The target is the ubiquitin-like protein pmt3/smt3 from Euphorbia lathyris.

Target sequence: MESRTKDPDIQRLTIRVKTQDGNLRNYMINKHTLISKLLQNHCQRIDRDYRTVVFLINGERFDQKKTPAQLNLRNNAVIEAFVHMEGGGGINSSF

Starting antibody Fv, numbered sequentially along each chain: VH: QVQLQESGPGLVKPSQTLSLTCTVSAYSSKKVYLWNWIRQHPGKGLEWIGYILGGRLPYYNPSLKSRVTISRDTSKNQFSLKLSSVTAADTAVYYCARRKSMETFDSWGQGTTLTVSS VL: DIQMTQSPSSLSASVGDRVTITCRASQNVSNSLAWYQQKPGKVPKPLIYSASNLQSGVPSRFSGSGSGTDFTLTISSLQPEDVATYFCHQNFVWPHTFGAGTKLELK

In silico complex, binder last:
């Protein structure tokens, strides 16, 4: 593997995922990797079904089949995750 | 500019169910909003009651969960609050409010006073 | 539930004074704190989000600081139109909660 000491993470950025219950997780991702990969990994880590979680950027739905570069995300961008809360109403991403 | 307006009875007897409706006008956005109910007790701060996300996903303050129902009628641009088994402790000004994501309540109705009196 | 304790509960100040209002959370809320202004007979309006970010249209004399459990709203030079009750609101730990408010009056 060639040395990358002068250019190790120029293609990577930190994405922060914040849930309504106060959970905040940071992820390093290549800006050309599909954001859905990060979101699915996040759901796996919090033991939730990816299909049941609503993800927003600045209050908007976004195309999760795009990369951070295609979404024009900057370092430390925040993705908001709304998960099902026990004792509350159900979560369904579309009705 | 979005506008919210509460409507409801003003006076309710103990043990009855309060029913309030918030009418939303001038709304056009692809943003996903949380449609909230918040109340303000006399001489006290604000208490969040609950919201509805995505038109059908309600979330409630655990302290009120057993008595609260929030629903939305998208065909009428309305969302509603029902609070059962009211007591004098439920006397407050009730606001509907729009929240953009997890940040702030950027639009509020004018509030409607509910008095619970025997 | 996280309790939000505001200090002072009321204060009087003169036009031009520097005013400081504090808010303390019973648990760490990171920087997920907002400040609202409620003028008499009016609905609350947002001033500050994420502890220190000024809401659009809010005069620059308002600023917010703090993180974790201790937060401050500052008015650098009080104006007559700033007479209001100020509330903090944490949106980090569910359920999200408000402070009881600080009533600000002119001397």
């Amino acid at each position: 593997m060639e040395s990358r000491t002068k250019d190790p993470d120029i293609q990577r950025l930190t994405i922060r995922v914040k849930t309504q219950d106060g959970n905040l997780r940071n992820y390093m991702i290549n800006k050309h990797t599909l954001i859905s990969k990060l979101l699915q990994n996040h759901c796996q880590r919090i033991d939730r079904d990816y299909r049941t979680v609503v993800f927003l950027i600045n209050g908007e739905r976004f195309d999760q089949k795009k990369t951070p570069a295609q979404l024009n995300l900057r370092n430390n961008a925040v993705i908001e995750a709304f998960v099902h809360m026990e004792g509350g109403g159900g979560i369904n991403s579309s009705f | 500019q979005v506008q919210l307006q509460e409507s409801g009875p003003g006076l309710v007897k103990p043990s009855q169910t309060l029913s309030l409706t918030c009418t939303v006008s001038a709304y056009s956005s692809k943003k996903v909003y949380l449609w909230n109910w918040i109340r303000q007790h006399p001489g006290k701060g604000l208490e969040w009651i609950g919201y509805i996300l995505g038109g059908r996903l309600p979330y409630y303050n655990p302290s009120l969960k057993s008595r609260v129902t929030i629903s939305r009628d998208t065909s009428k641009n309305q969302f509603s609050l029902k609070l059962s088994s009211v007591t004098a402790a439920d006397t407050a000004v009730y606001y509907c409010a729009r929240r953009k994501s997890m940040e702030t309540f950027d639009s509020w109705g004018q509030g409607t006073t509910l008095t619970v009196s025997s | 539930d996280i309790q939000m304790t505001q200090s002072p509960s009321s204060l009087s100040a003169s036009v031009g004074d520097r005013v400081t209002i504090t808010c303390r959370a019973s648990q760490n809320v990171s920087n997920s704190l907002a400040w609202y202004q409620q003028k008499p007979g009016k609905v609350p309006k947002p001033l500050i989000y994420s502890a220190s970010n000024l809401q659009s249209g809010v005069p620059s004399r308002f600023s917010g600081s703090g993180s974790g459990t201790d937060f401050t709203l500052t008015i650098s030079s009080l104006q007559p139109e700033d007479v209001a009750t100020y509330f903090c609101h944490q949106n980090f730990v569910w359920p999200h909660t408000f402070g009881a408010g600080t009533k600000l009056e002119l001397k």

All structures here are models, and every binding outcome is predicted from them rather than measured.

The first round makes heavy P58V in CDR-H2, where the proline only grazes target G88. The mutation is expected to help and enters the parent sequence. Valine makes only slight contact with target H84, but heavy Y51 gains a hydrogen bond to target Q20, and heavy L57 settles against target F82. Removing proline probably lets the loop seat its other residues better.

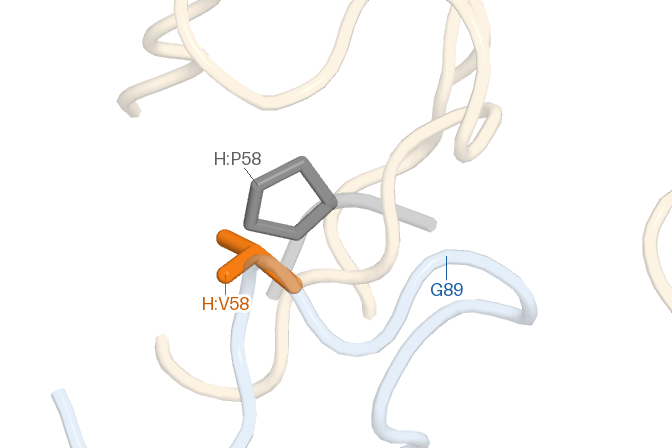
Heavy P58V near target G89, with the old side chain gray, the new one orange and target residues blue. Only one of the repeated predictions is pictured each time, with dashes for its possible hydrogen bonds; only those that persist from model to model count as bonds in the text.

Next is heavy R56P, at a CDR-H2 arginine that just brushes target H84. The predicted ranking hardly moves, and the parent sequence stands. Proline brushes the same histidine, so the arginine seems to contribute little at this stage.

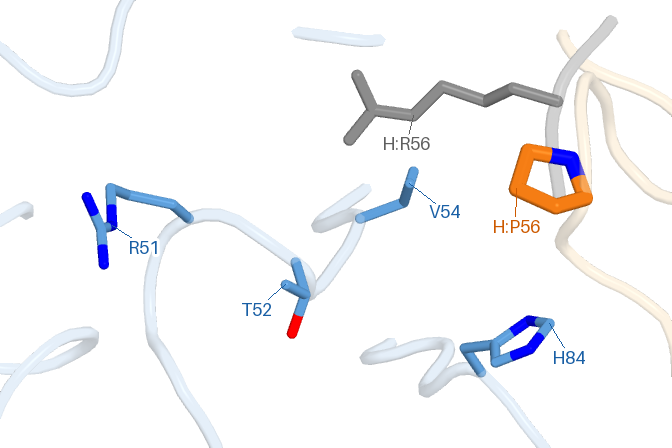
Heavy R56P with target R51, T52, V54 and H84.

Heavy Y59L replaces a CDR-H2 tyrosine lying against target M85. The calculation has no preference, so tyrosine stays. Leucine keeps the methionine contact, as one might expect of a hydrophobic side chain, although the pose shifts and target Q20 loses contacts with heavy Y51 and light W94.

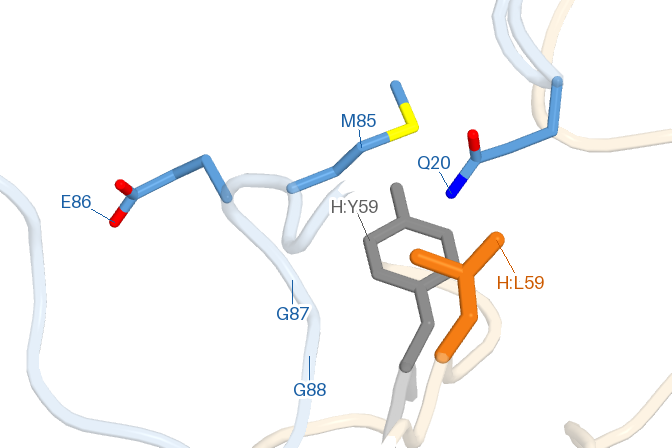
Heavy Y59L with target Q20 and M85 through G88.

In CDR-H3, heavy M102H changes a methionine that rests on target K18 and E80 and hydrogen-bonds to E80 through its backbone. The variant is a better predicted binder and becomes the parent sequence. Histidine itself makes no consistent contact. Heavy L53 now reaches target L56, and heavy E103 forms a salt bridge with target K18 while also approaching the like-charged E80. Any benefit appears to come through these other residues.

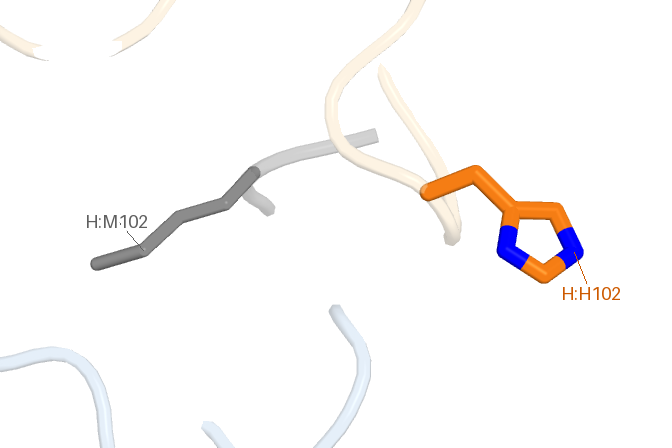
Heavy M102H, with the old binder overlaid on the new pose and no target residue close enough to draw.

Heavy K100R, also in CDR-H3, starts from a lysine in glancing contact with target G59. The calculation strongly favors it, and it is carried forward. Arginine hydrogen-bonds to the G59 backbone and forms a salt bridge with target E60, which heavy K31 gives up. Heavy R56 and V58 also engage target H84. Since the charge is unchanged, the likely advantage is the guanidinium group's reach and its ability to serve two acceptors at once.

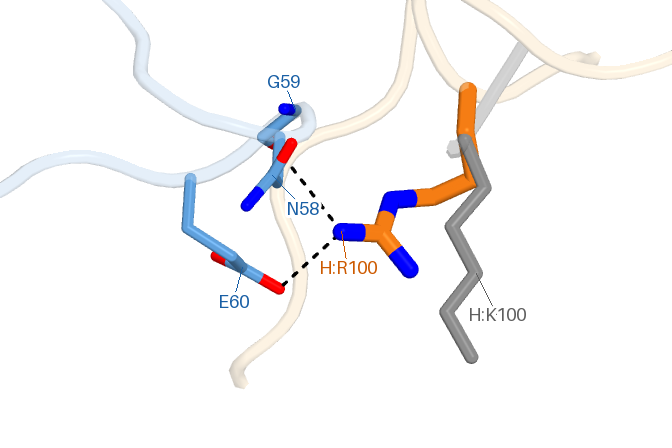
Heavy K100R with target N58, G59 and E60.

Heavy Y59K returns to the tyrosine, which now lies against both target Q20 and M85. This ranks worse and is dropped. Lysine keeps both contacts, but heavy V58 stops packing against target H84 and heavy Y60 leaves target G87. A flexible, charged side chain may support this stretch of the loop less well.

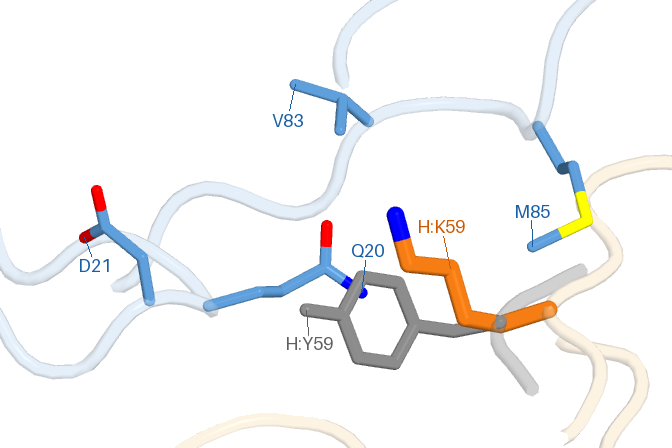
Heavy Y59K with target Q20, D21, V83 and M85.

Heavy R56P comes up again, now that the arginine touches target F95 and bonds to target H84 through its backbone. This time it is expected to hurt, and arginine stays. The hydrogen bond survives, but the F95 contact goes, as does the packing of heavy V58 on target H84 and heavy Y60 on target G87. Proline's rigidity may matter more now that the loop is more closely engaged.

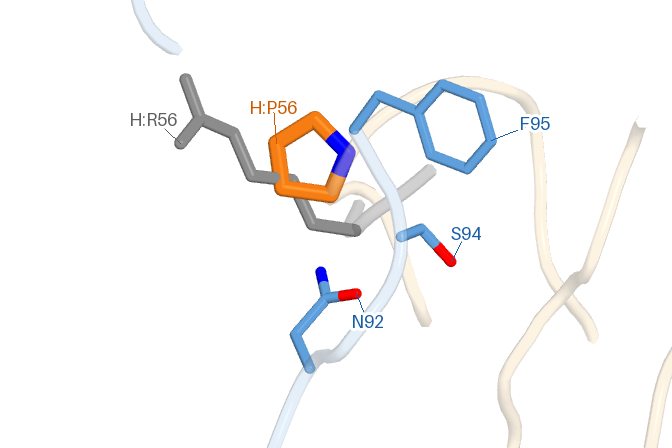
Heavy R56P with target N92, S94 and F95.

Light S32Y alters a CDR-L1 serine with no lasting target contact in the parent sequence. It is computed to be highly unfavorable and is discarded. Tyrosine reaches target K18, as does light F92, but heavy R56 and V58 lose their backbone bonds to target H84. The added bulk plausibly disturbs the fit on the heavy-chain side.

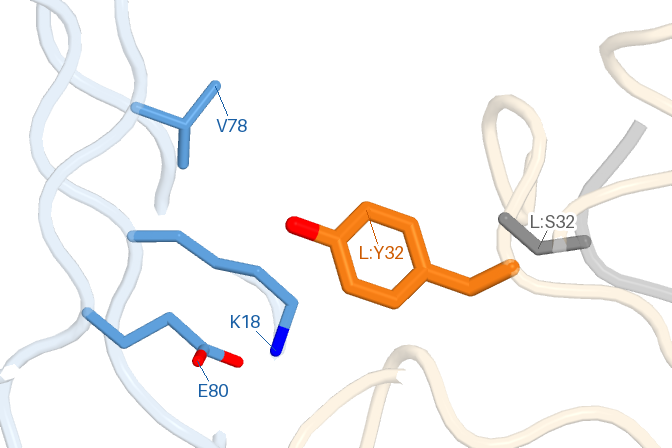
Light S32Y with target K18, V78 and E80.

Light W94Y in CDR-L3 replaces a tryptophan that leans on target Q20 and shares a backbone hydrogen bond with it. The result is a much poorer predicted binder, so tryptophan is retained. Tyrosine preserves both interactions, which leaves the loss unexplained locally. The pose does shift, separating heavy V32 from target L56, heavy R56 from target H84 and heavy L57 from target V83. The larger indole may help set the docking angle.

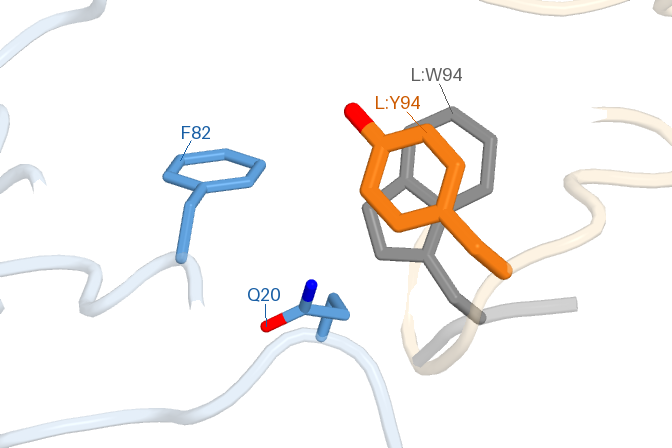
Light W94Y with target Q20 and F82.

Heavy V58D changes the valine, which by now packs against target H84 and makes backbone hydrogen bonds to H84 and M85. The calculation strongly disfavors it, and valine remains. Aspartate only skims target H84 and G88, and heavy R56, L57 and Y60 all lose contacts. Valine suits an extended backbone, whereas a carboxylate is costly to desolvate and may unsettle the pairing between the chains.

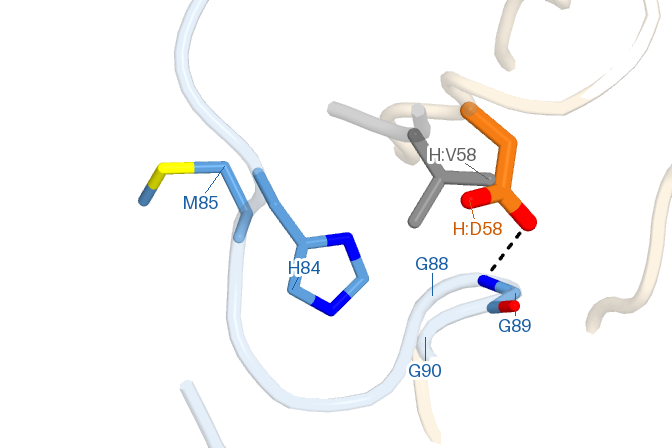
Heavy V58D with target H84, M85 and G88 through G90.

In CDR-H1, heavy K31Y replaces a lysine now only marginally in contact with target E60. It ranks worse and is not kept. The ring lies against target G59 and E60, and heavy K30 gains a salt bridge to E60, but heavy R100 loses its own. That exchange, along with heavy Y51 leaving target F82, probably outweighs the new packing.

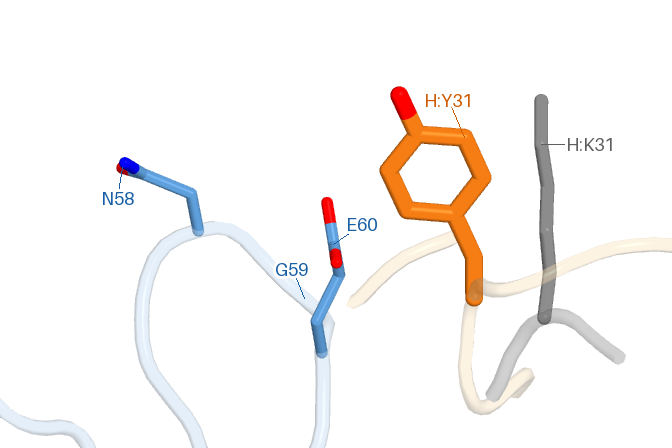
Heavy K31Y with target N58, G59 and E60.

Heavy Y59E puts an acid in place of the tyrosine on target Q20 and M85. It is expected to hurt badly and is set aside. Glutamate hydrogen-bonds to Q20 but abandons M85, the pose shifts, and heavy R56 and V58 lose their bonds to target H84. With leucine tolerated earlier and both charges disfavored, this position seems to need an uncharged surface against the methionine.

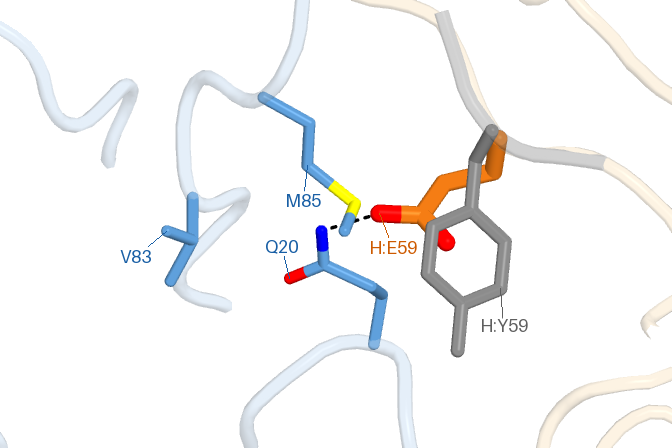
Heavy Y59E with target Q20, V83 and M85, the old binder overlaid on the new pose.

Heavy R56G removes the side chain that touches target F95, at a residue whose backbone bonds to target H84. The prediction is essentially unchanged, and the parent sequence stands. Glycine only brushes target H84, S93 and F95, while heavy L34 regains target F82. The arginine appears dispensable, so lost F95 packing alone is unlikely to explain the penalty for proline.

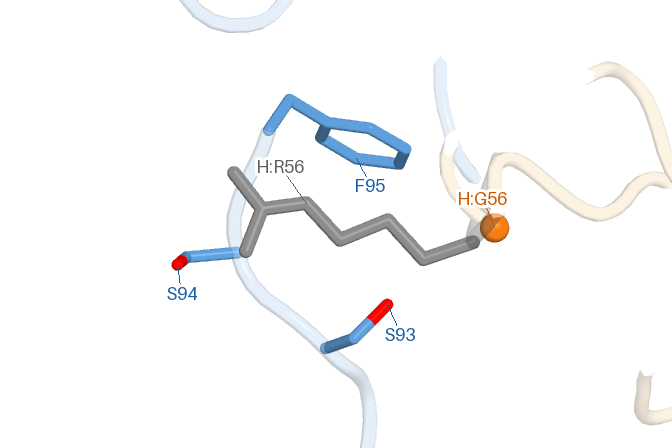
Heavy R56G with target S93, S94 and F95.

Heavy Y60K changes a CDR-H2 tyrosine that runs along target M85, E86 and G87. It ranks level with the parent sequence and is not adopted. Lysine keeps the M85 contact and hydrogen-bonds to the G87 backbone, which may make up for the lost ring.

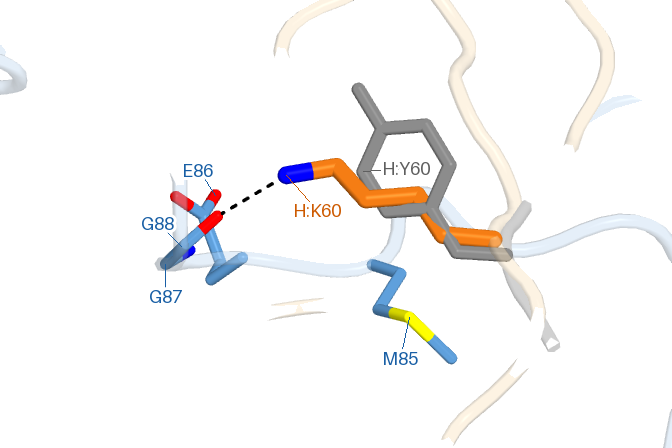
Heavy Y60K with target M85 through G88.

Back in CDR-H3, heavy S101G removes a hydroxyl-bearing side chain from a residue that hydrogen-bonds to target E80 and sits against target F82. This ranks far worse, and serine stays. Glycine loses both contacts and merely grazes target N58 and G59. The pose shifts, breaking the bonds from heavy R56 and V58 to target H84. The serine probably anchors the loop, and glycine's flexibility may add to the cost.

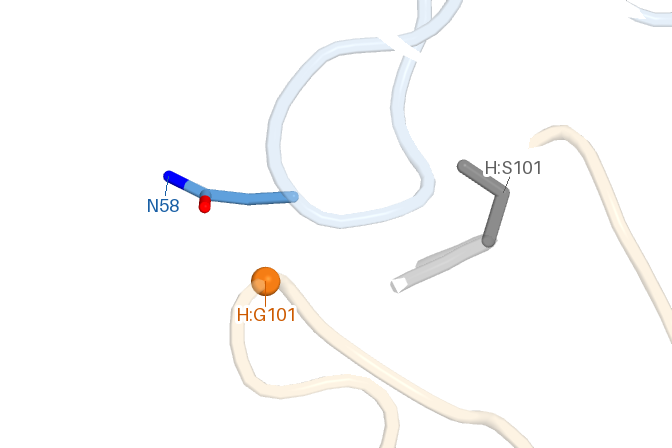
Heavy S101G near target N58, the old binder overlaid on the new pose.

Heavy R56F places a ring where arginine meets target F95 and bonds through its backbone to target H84. The mutation is computed to be neutral and is left out. Phenylalanine keeps both interactions, heavy V68 gains a backbone bond to target G89, and heavy Y60 loses target G87. Evidently the models do not require a positive charge here.

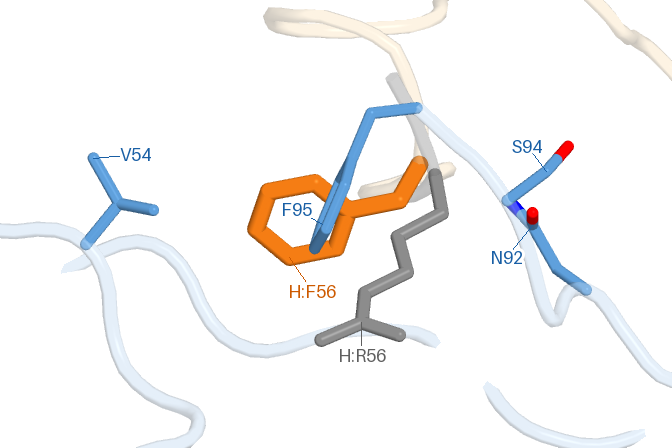
Heavy R56F with target V54, N92, S94 and F95.

Heavy S101K substitutes a long cation for the serine at target E80 and F82. It is disfavored by the calculation and is not taken up. Lysine forms no salt bridge with E80 and only skims target N58, while the pose shifts and the same two bonds to target H84 break. As with glycine, the likely cause is the loss of a small, well-placed hydrogen-bond donor.

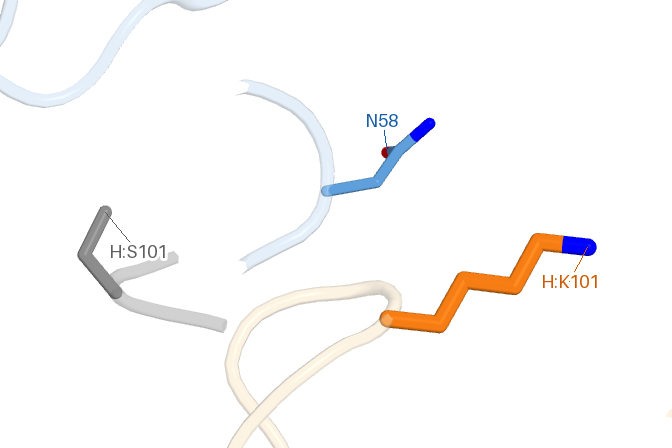
Heavy S101K near target N58, the old binder overlaid on the new pose.

The best design carries heavy P58V/K100R/M102H. It is a far better predicted binder than the start, with an interface modeled at moderate confidence.

Final sequence: VH: QVQLQESGPGLVKPSQTLSLTCTVSAYSSKKVYLWNWIRQHPGKGLEWIGYILGGRLVYYNPSLKSRVTISRDTSKNQFSLKLSSVTAADTAVYYCARRRSHETFDSWGQGTTLTVSS VL: DIQMTQSPSSLSASVGDRVTITCRASQNVSNSLAWYQQKPGKVPKPLIYSASNLQSGVPSRFSGSGSGTDFTLTISSLQPEDVATYFCHQNFVWPHTFGAGTKLELK

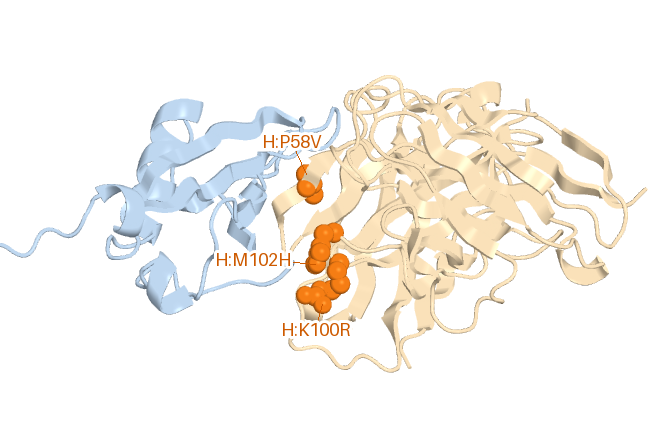
The final complex, with the target pale blue, the binder pale orange and the mutated side chains as orange spheres.

The predictions favor a binder that lays CDR-H2 along target F82 to M85. Heavy Y51, L53 and L57 cover F82, and valine at heavy 58 pairs its backbone with H84 and M85. Heavy 59 does best with an uncharged, hydrophobic side chain against M85. Heavy 60 accepts tyrosine or lysine, and heavy 56 accepts arginine, glycine or phenylalanine.

In CDR-H3, the models prefer arginine at heavy 100 for target G59 and E60, and serine at heavy 101 for target E80 and F82. Histidine is favored over methionine at heavy 102, where it ends up against target N58. On the light chain, they prefer tryptophan at 94 on target Q20 and the small serine at 32.

The predictions argue against charge at heavy 59, aspartate or proline at heavy 58, proline at heavy 56 once the loop is engaged, and tyrosine at heavy 31, light 32 or light 94. Every large predicted loss comes with weakened backbone bonding to target H84, so a new local contact seems to be worth little if it pulls CDR-H2 out of place.